Designing a minibinder against a carrier domain-containing protein

This site asks a binder to cover exposed hydrophobic side chains that lie among serine and threonine hydroxyls and acidic groups. Burying nonpolar surface is generally favorable, but a polar group that loses its water needs a new partner. The target is a carrier domain-containing protein, and the binder is a helical minibinder of 92 residues. Nothing here is measured: all structures and effects on binding are a model's predictions.

Target sequence: MLNTTHTDTPGLQEAITREIDGVLLNDEGGSTYSLDDSLLTAGLNSLLLAQLLLQLETELGVDPFSEDRSITDIRTVRELIAAYDEAIRTRKAGV

Starting binder: SREDLVSALKKIAEEIEDEEEKQIFIFIADFIEQYFKVYPNIDPEIAIERALKKFSKSDKKILEEYIKEKIKKDPSEDLQFILDTVQKVLNR

Structure prediction before any mutation:
């Protein structure tokens, strides 16, 4: 009923962490991480991160990375979530 | 071949001394590689263009400059193909 309030950060965080966990099963079983861990500390090397970002673009339907925000500017899991949160908010405002 | 394009990029990355620029170059190369894996039948030029559009102009310039430098030392049709595509994206 109030759909705009239910697409907020908690649901997005769950989706992103689920995809991260899925990608990590190929390299590192059972690892846990905090949102403030660097992407590398969480276990996301550059190839796995590229794989993750392609999967997230497909699942979420948004791409937060462009000339204004390079993928290389993101250091932590929290920052990654924030990038997608901003992109989804901008897209919803313009749709 | 797609594998040759990725291998050529990875060889350049091994020679980069600046750690920050090296990581940017590697990340772009890995993204291109992932596009090739996910879309095995897509035109290589289109895959590279799509990957490059996700990066800042300054990041793409880093890629361009290291490829130019490598071509001067060791000419390669594969690297020239990638360079042409990078320059096309930068000039849009």
């Amino acid at each position: 009923m109030l759909n705009t309030t239910h697409t907020d950060t908690p649901g997005l965080q769950e989706a992103i962490t689920r995809e991260i966990d899925g990608v990590l099963l190929n390299d590192e079983g059972g690892s846990t991480y905090s949102l403030d861990d660097s992407l590398l500390t969480a276990g996301l090397n550059s190839l796995l991160l590229a794989q993750l970002l392609l999967q997230l673009e497909t699942e979420l339907g948004v791409d937060p990375f462009s000339e204004d925000r390079s993928i290389t500017d993101i250091r932590t899991v929290r920052e990654l979530i924030a990038a997608y949160d901003e992109a989804i908010r901008t897209r919803k405002a313009g749709v | 071949s797609r594998e040759d394009l990725v291998s050529a990029l990875k060889k350049i990355a091994e020679e980069i001394e600046d750690e920050e620029e090296k990581q940017i170059f590697i990340f772009i190369a890995d993204f291109i590689e992932q596009y090739f894996k996910v879309y095995p039948n897509i035109d290589p030029e289109i895959a590279i263009e799509r990957a490059l559009k996700k990066f800042s102009k300054s990041d793409k310039k880093i890629l361009e400059e290291y490829i130019k430098e490598k071509i001067k030392k060791d000419p390669s049709e594969d690297l020239q193909f990638i360079l042409d595509t990078v320059q096309k994206v930068l000039n849009r």

In the starting design, binder helix 2 lays F27, D30, F31, Q34 and Y35 along the target helix that runs from S46 to L54. On binder helix 3, K54 forms salt bridges with target E57 and D63, and in the following loop F55 rests against target I71 and T72. From helix 4, binder D59 hydrogen-bonds to target S70 and T72, while binder K60 pairs with target E67. Each mutant is made from the running best, initially this design, and compared with it. Swaps always name binder residues.

D30S, in helix 2, scores level with the starting design. The aspartate hydrogen-bonds to target S46 and the backbone of target L47. Serine still touches both residues but makes neither bond, while binder Q23 picks up a hydrogen bond to S46, which may compensate. The aspartate stays.

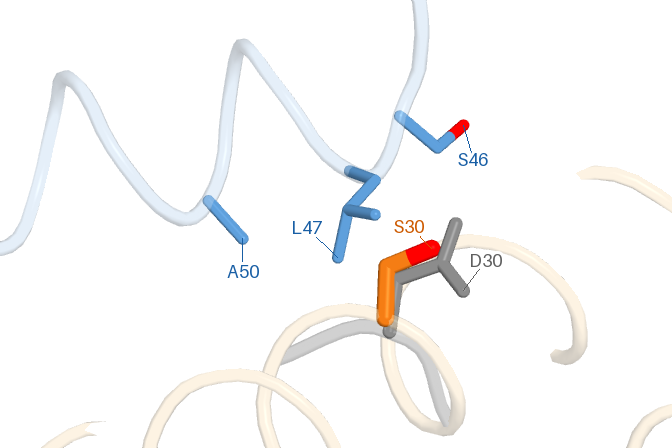
D30S beside target S46, L47 and A50, with the old side chain in gray, the new one in orange and target residues in blue. Throughout, dashed lines are the polar contacts of just the one model drawn; the text goes by what most predictions agree on, which may be fewer bonds.

F31E scores below the running best. The phenylalanine, on helix 2, lies against target A50 and L53. Glutamate gives up that packing and puts a negative charge near target E57, so lost nonpolar contact and repulsion probably both contribute.

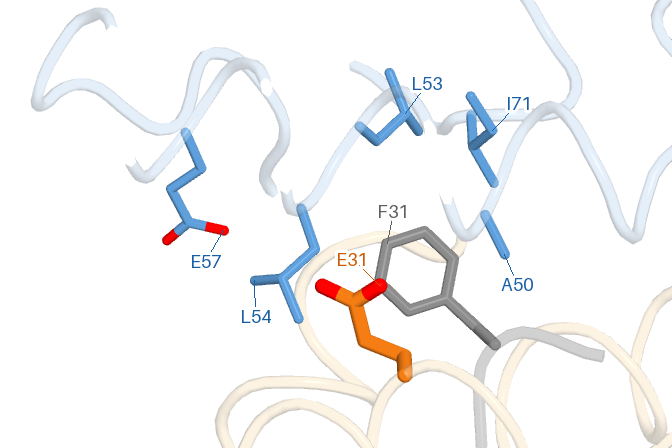
F31E among target A50, L53, L54, E57 and I71.

With I26V, the design scores about the same. Either side chain only grazes target S46 from helix 2, so shortening it changes little at the interface. The swap is not kept.

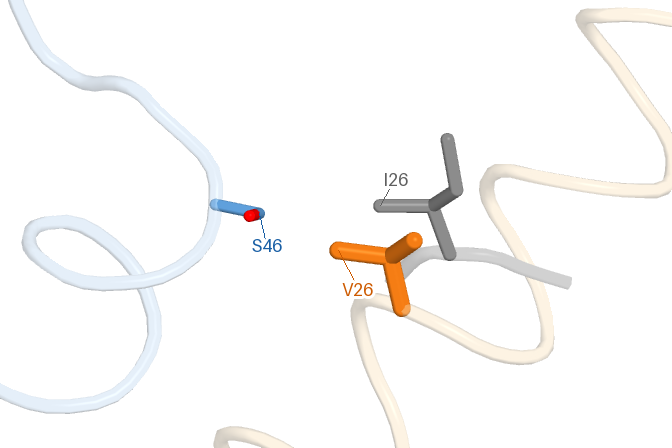
I26V next to target S46.

D59Y, in helix 4, also leaves the standing essentially unchanged. Aspartate's hydrogen bonds to target S70 and T72 give way to a tyrosine resting on T72, and binder S56 gains a backbone hydrogen bond to S70. The trade appears even, and D59 is retained.

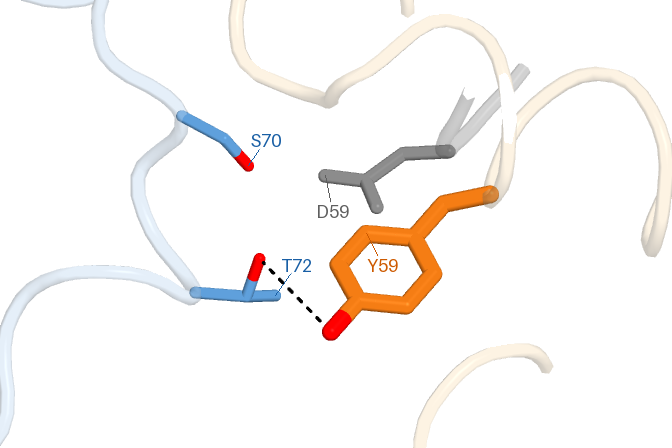
D59Y with target S70 and T72.

E33F scores above the running best and takes its place. The glutamate on helix 2 hardly reaches target L47, whereas phenylalanine packs against it, and binder Q34 gains a hydrogen bond to that leucine's backbone. The benefit may come from covering the leucine, from removing an acid beside it, or from both.

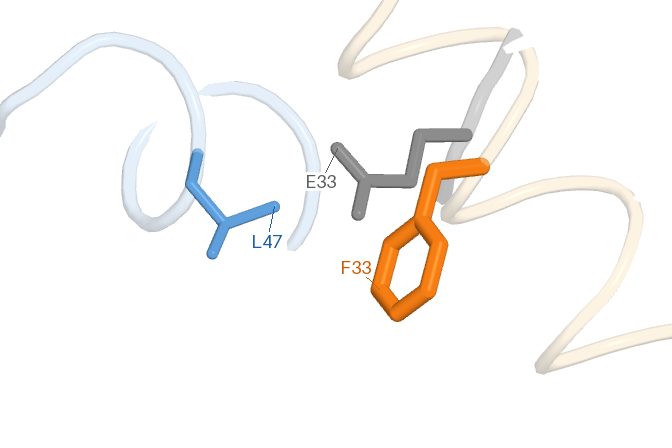
E33F beside target L47.

The double mutant F27L+E65R scores above that design, and both swaps are carried forward. On helix 2, phenylalanine contacts target S46, L49 and I71, while leucine in this model keeps only S46. Binder position 65, in helix 4, has no lasting target contact before or after. Elsewhere, binder K54 gains packing with target I71, and binder D59 gains a hydrogen bond to target S70 and packing with T72. A smaller side chain might let these neighbors settle, and arginine might suit the acidic target, but neither swap can be credited alone.

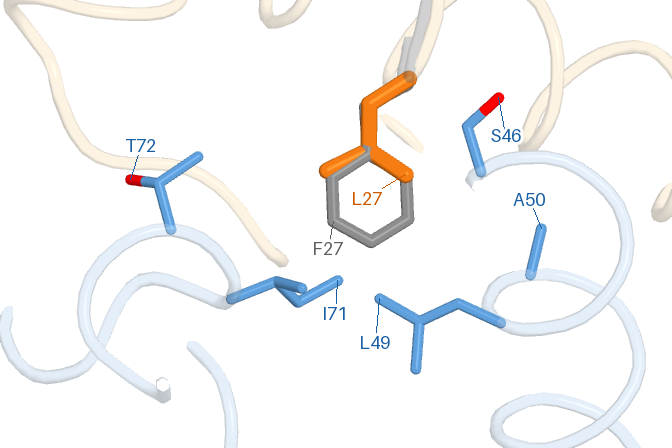
F27L among target S46, L49, A50, I71 and T72.

Q34H+D59L scores far below the running best. Histidine keeps glutamine's hydrogen bond to the target L47 backbone and its packing with L47, A50 and Q51. Leucine still touches target T72 but cannot make aspartate's hydrogen bonds to S70 and T72. Binder F31 also loses target L54, and binder S56 loses its bond to target S70. Leaving polar groups unpartnered is a plausible cost, although this pair does not separate the two swaps.

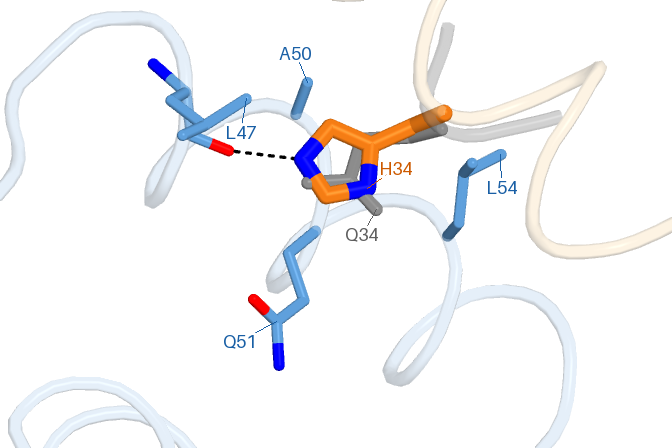
Q34H with target L47, A50, Q51 and L54.

F31Y scores above the running best and is adopted. Tyrosine covers the same target residues that phenylalanine does in this background, A50, L53, L54 and I71, and binder K54 gains packing with target D63. Unlike glutamate, tyrosine preserves the aromatic ring, which probably suits this nonpolar patch. Its hydroxyl shows no hydrogen bond to the target, so the contacts do not fully explain the gain.

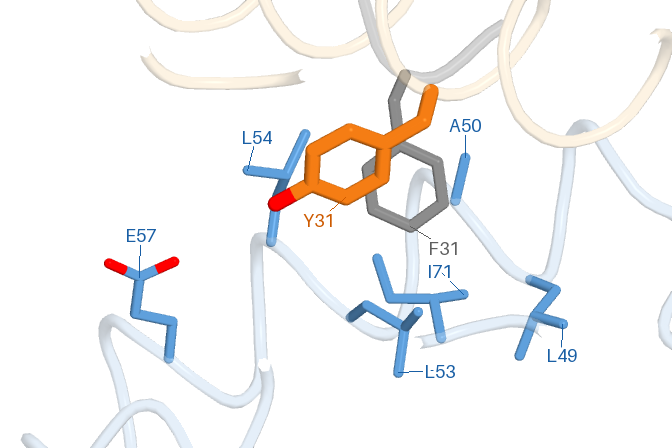
F31Y among target L49, A50, L53, L54, E57 and I71.

With E20K+K57R, the design scores far below the running best. The new lysine on helix 2 just brushes target T72, where glutamate has no steady contact. On helix 4, arginine turns a marginal contact with target E67 into a backbone hydrogen bond. Binder Y31 gains a hydrogen bond to target E57 but leaves target I71, and binder I24 and D59 stop packing against target T72. The lost packing may outweigh the new bonds, though which swap is responsible is unclear.

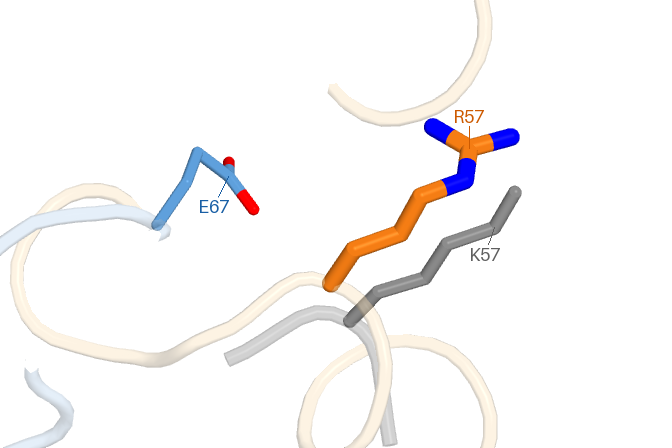
K57R near target E67.

I26D scores on a par with the running best and is not kept. Aspartate, like isoleucine and valine, only skims target S46. Tolerance of both charged and nonpolar side chains suggests a position at the rim of the interface.

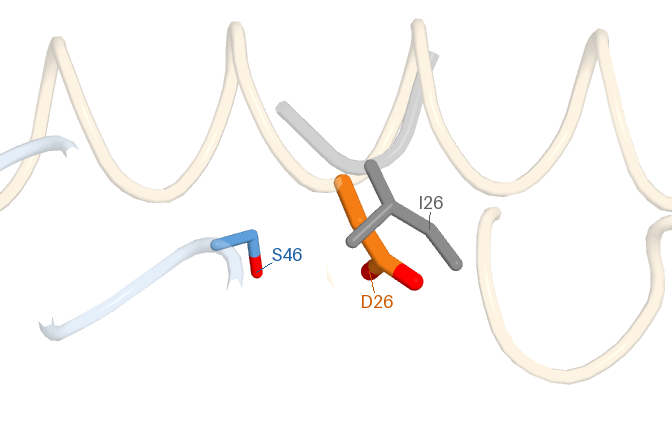
I26D next to target S46.

Q34H on its own scores below the running best. Both side chains bond to the target L47 backbone and lie against L47, A50 and Q51, so the contacts leave the drop unexplained. A rigid imidazole may fit less comfortably than a flexible amide. The result suggests that histidine bears some of the cost of Q34H+D59L.

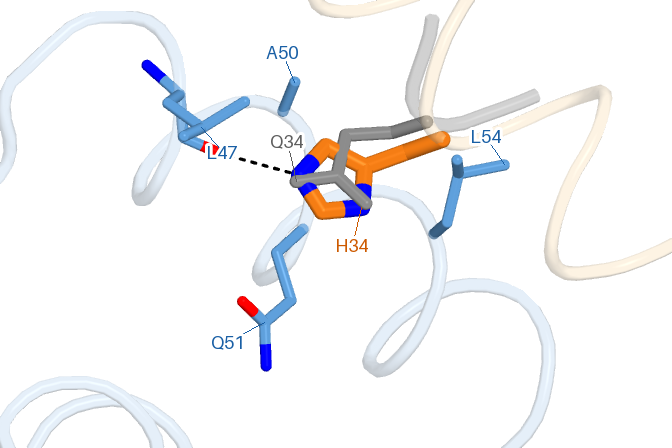
Q34H beside target L47, A50, Q51 and L54.

K53R, in helix 3, makes no appreciable difference, and lysine stays. The swap preserves the positive charge, and both residues make only glancing contact with target F65, S66 and E67.

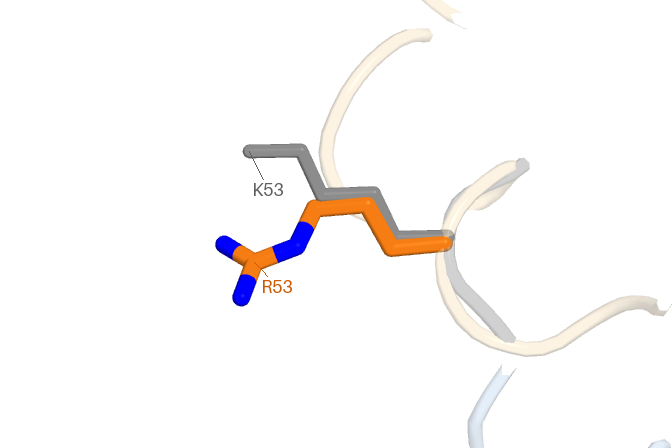
K53R, with no target residue near enough to be drawn.

The I24A mutant scores level with the running best. Isoleucine on helix 2 rests against target T72, which alanine scarcely reaches. That contact seems dispensable by itself, but the swap offers no advantage and is left out.

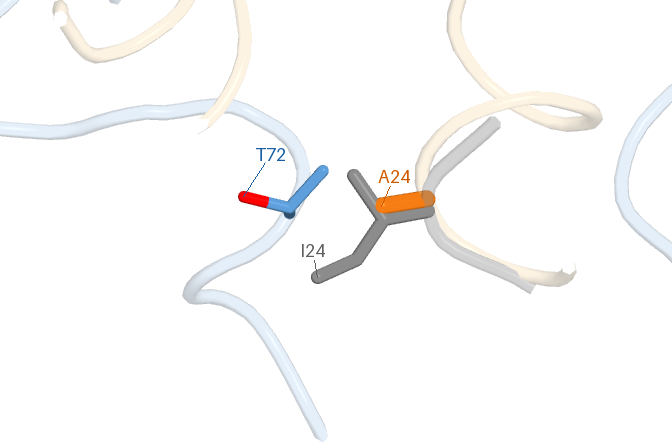
I24A beside target T72.

Q23M+A51L scores far below the running best. Neither position, in helix 2 and helix 3 respectively, holds a steady target contact before or after. Yet binder I24 loses target T72, and binder V38 loses target L54. The effect is presumably indirect: the bulkier leucine might shift the binder's helices, although methionine could also be responsible.

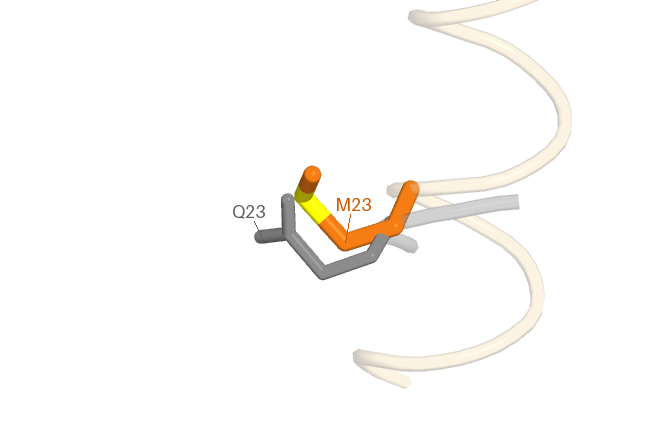
Q23M, with no target residue close enough to appear.

Combining swaps as Q23M+Q34H likewise puts the design far below the running best. Methionine now grazes target L40, and histidine keeps glutamine's contacts while adding target L54, so lost contacts cannot explain the fall. It is larger than with Q34H alone, which suggests that Q23M carries a cost in this combination.

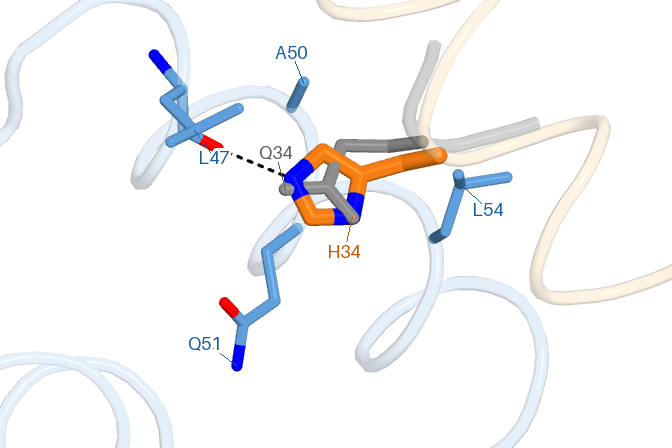
Q34H shown with target L47, A50, Q51 and L54.

F55I, in the loop after helix 3, scores far below the running best. Phenylalanine sits against target I71 and T72, whereas isoleucine only brushes them and S70. Other packing disappears too: binder I24 with target T72, binder Y31 with target I71, and binder K54 with target D63. Both side chains are hydrophobic, so the ring's reach and flat shape probably matter, perhaps by seating the surrounding interface.

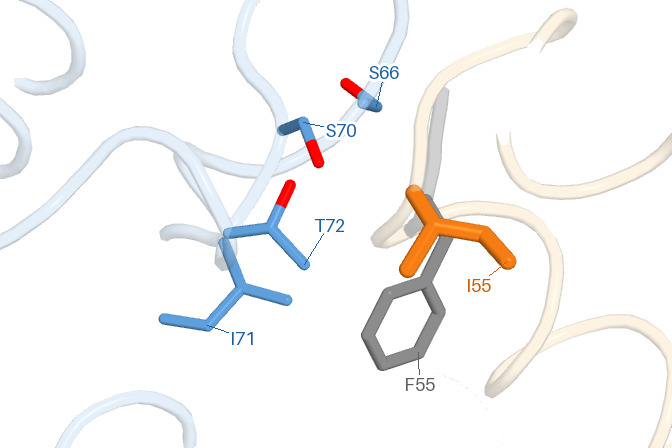
F55I among target S66, S70, I71 and T72.

F33R+S56N scores about even with the running best and is not carried forward. Arginine largely gives up phenylalanine's contact with target L47, and binder Q34 shifts packing from that residue to target L54. In the loop, asparagine keeps serine's backbone hydrogen bond to target S70 and adds packing there. Either asparagine offsets a loss, or much of the benefit of E33F comes from removing glutamate.

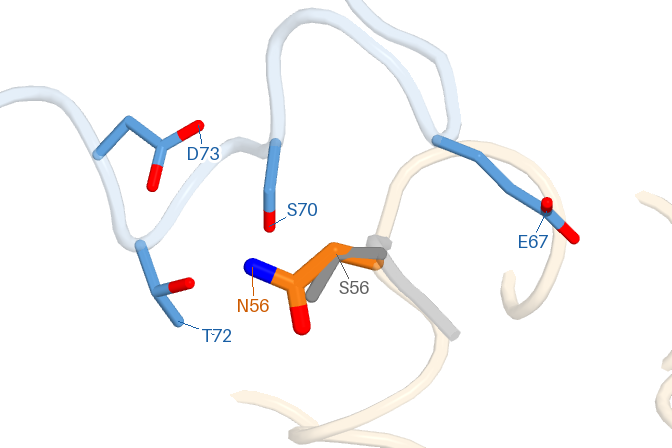
S56N with target E67, S70, T72 and D73.

The best design overall is F27L+F31Y+E33F+E65R. It scores far above the start, and its interface is predicted with confidence. In this model, binder L27 reaches target L49 and I71 as well as S46.

Final binder: SREDLVSALKKIAEEIEDEEEKQIFILIADYIFQYFKVYPNIDPEIAIERALKKFSKSDKKILERYIKEKIKKDPSEDLQFILDTVQKVLNR

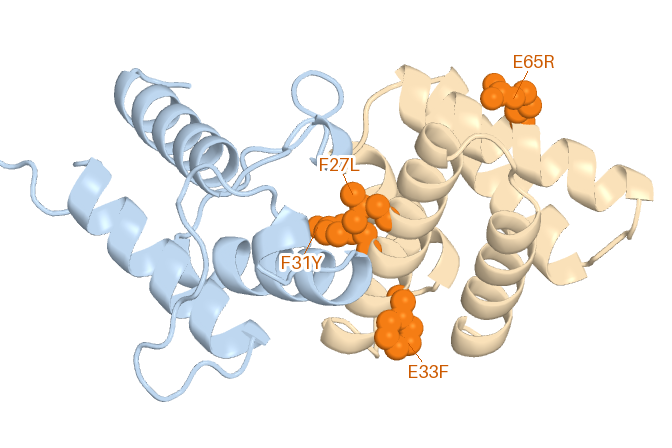
The final complex, with the target in pale blue, the binder in pale orange and the side chains that differ from the start as orange spheres.

The predictions favor a binder that covers the target's nonpolar surface with aromatic rings: tyrosine at binder position 31 over target A50, L53, L54 and I71, and phenylalanine at binder position 55 against target I71 and T72. Beside target L47, they prefer phenylalanine to glutamate at binder position 33, though a ring may not be essential, and glutamine to histidine at 34. Binder L27 and R65 are supported only as a pair.

Around this core, the favored design matches the target's polar groups, with binder K54 and K60 facing the acids and binder D30 and D59 facing the hydroxyls. The lysines are untested, and each aspartate tolerates a replacement when another hydrogen bond appears nearby. Binder positions 24, 26 and 53 accept the swaps tried. For predicted binding, the things to avoid are an acid at 31, histidine at 34, isoleucine in place of the ring at 55, and the combinations Q34H+D59L, E20K+K57R, Q23M+A51L and Q23M+Q34H.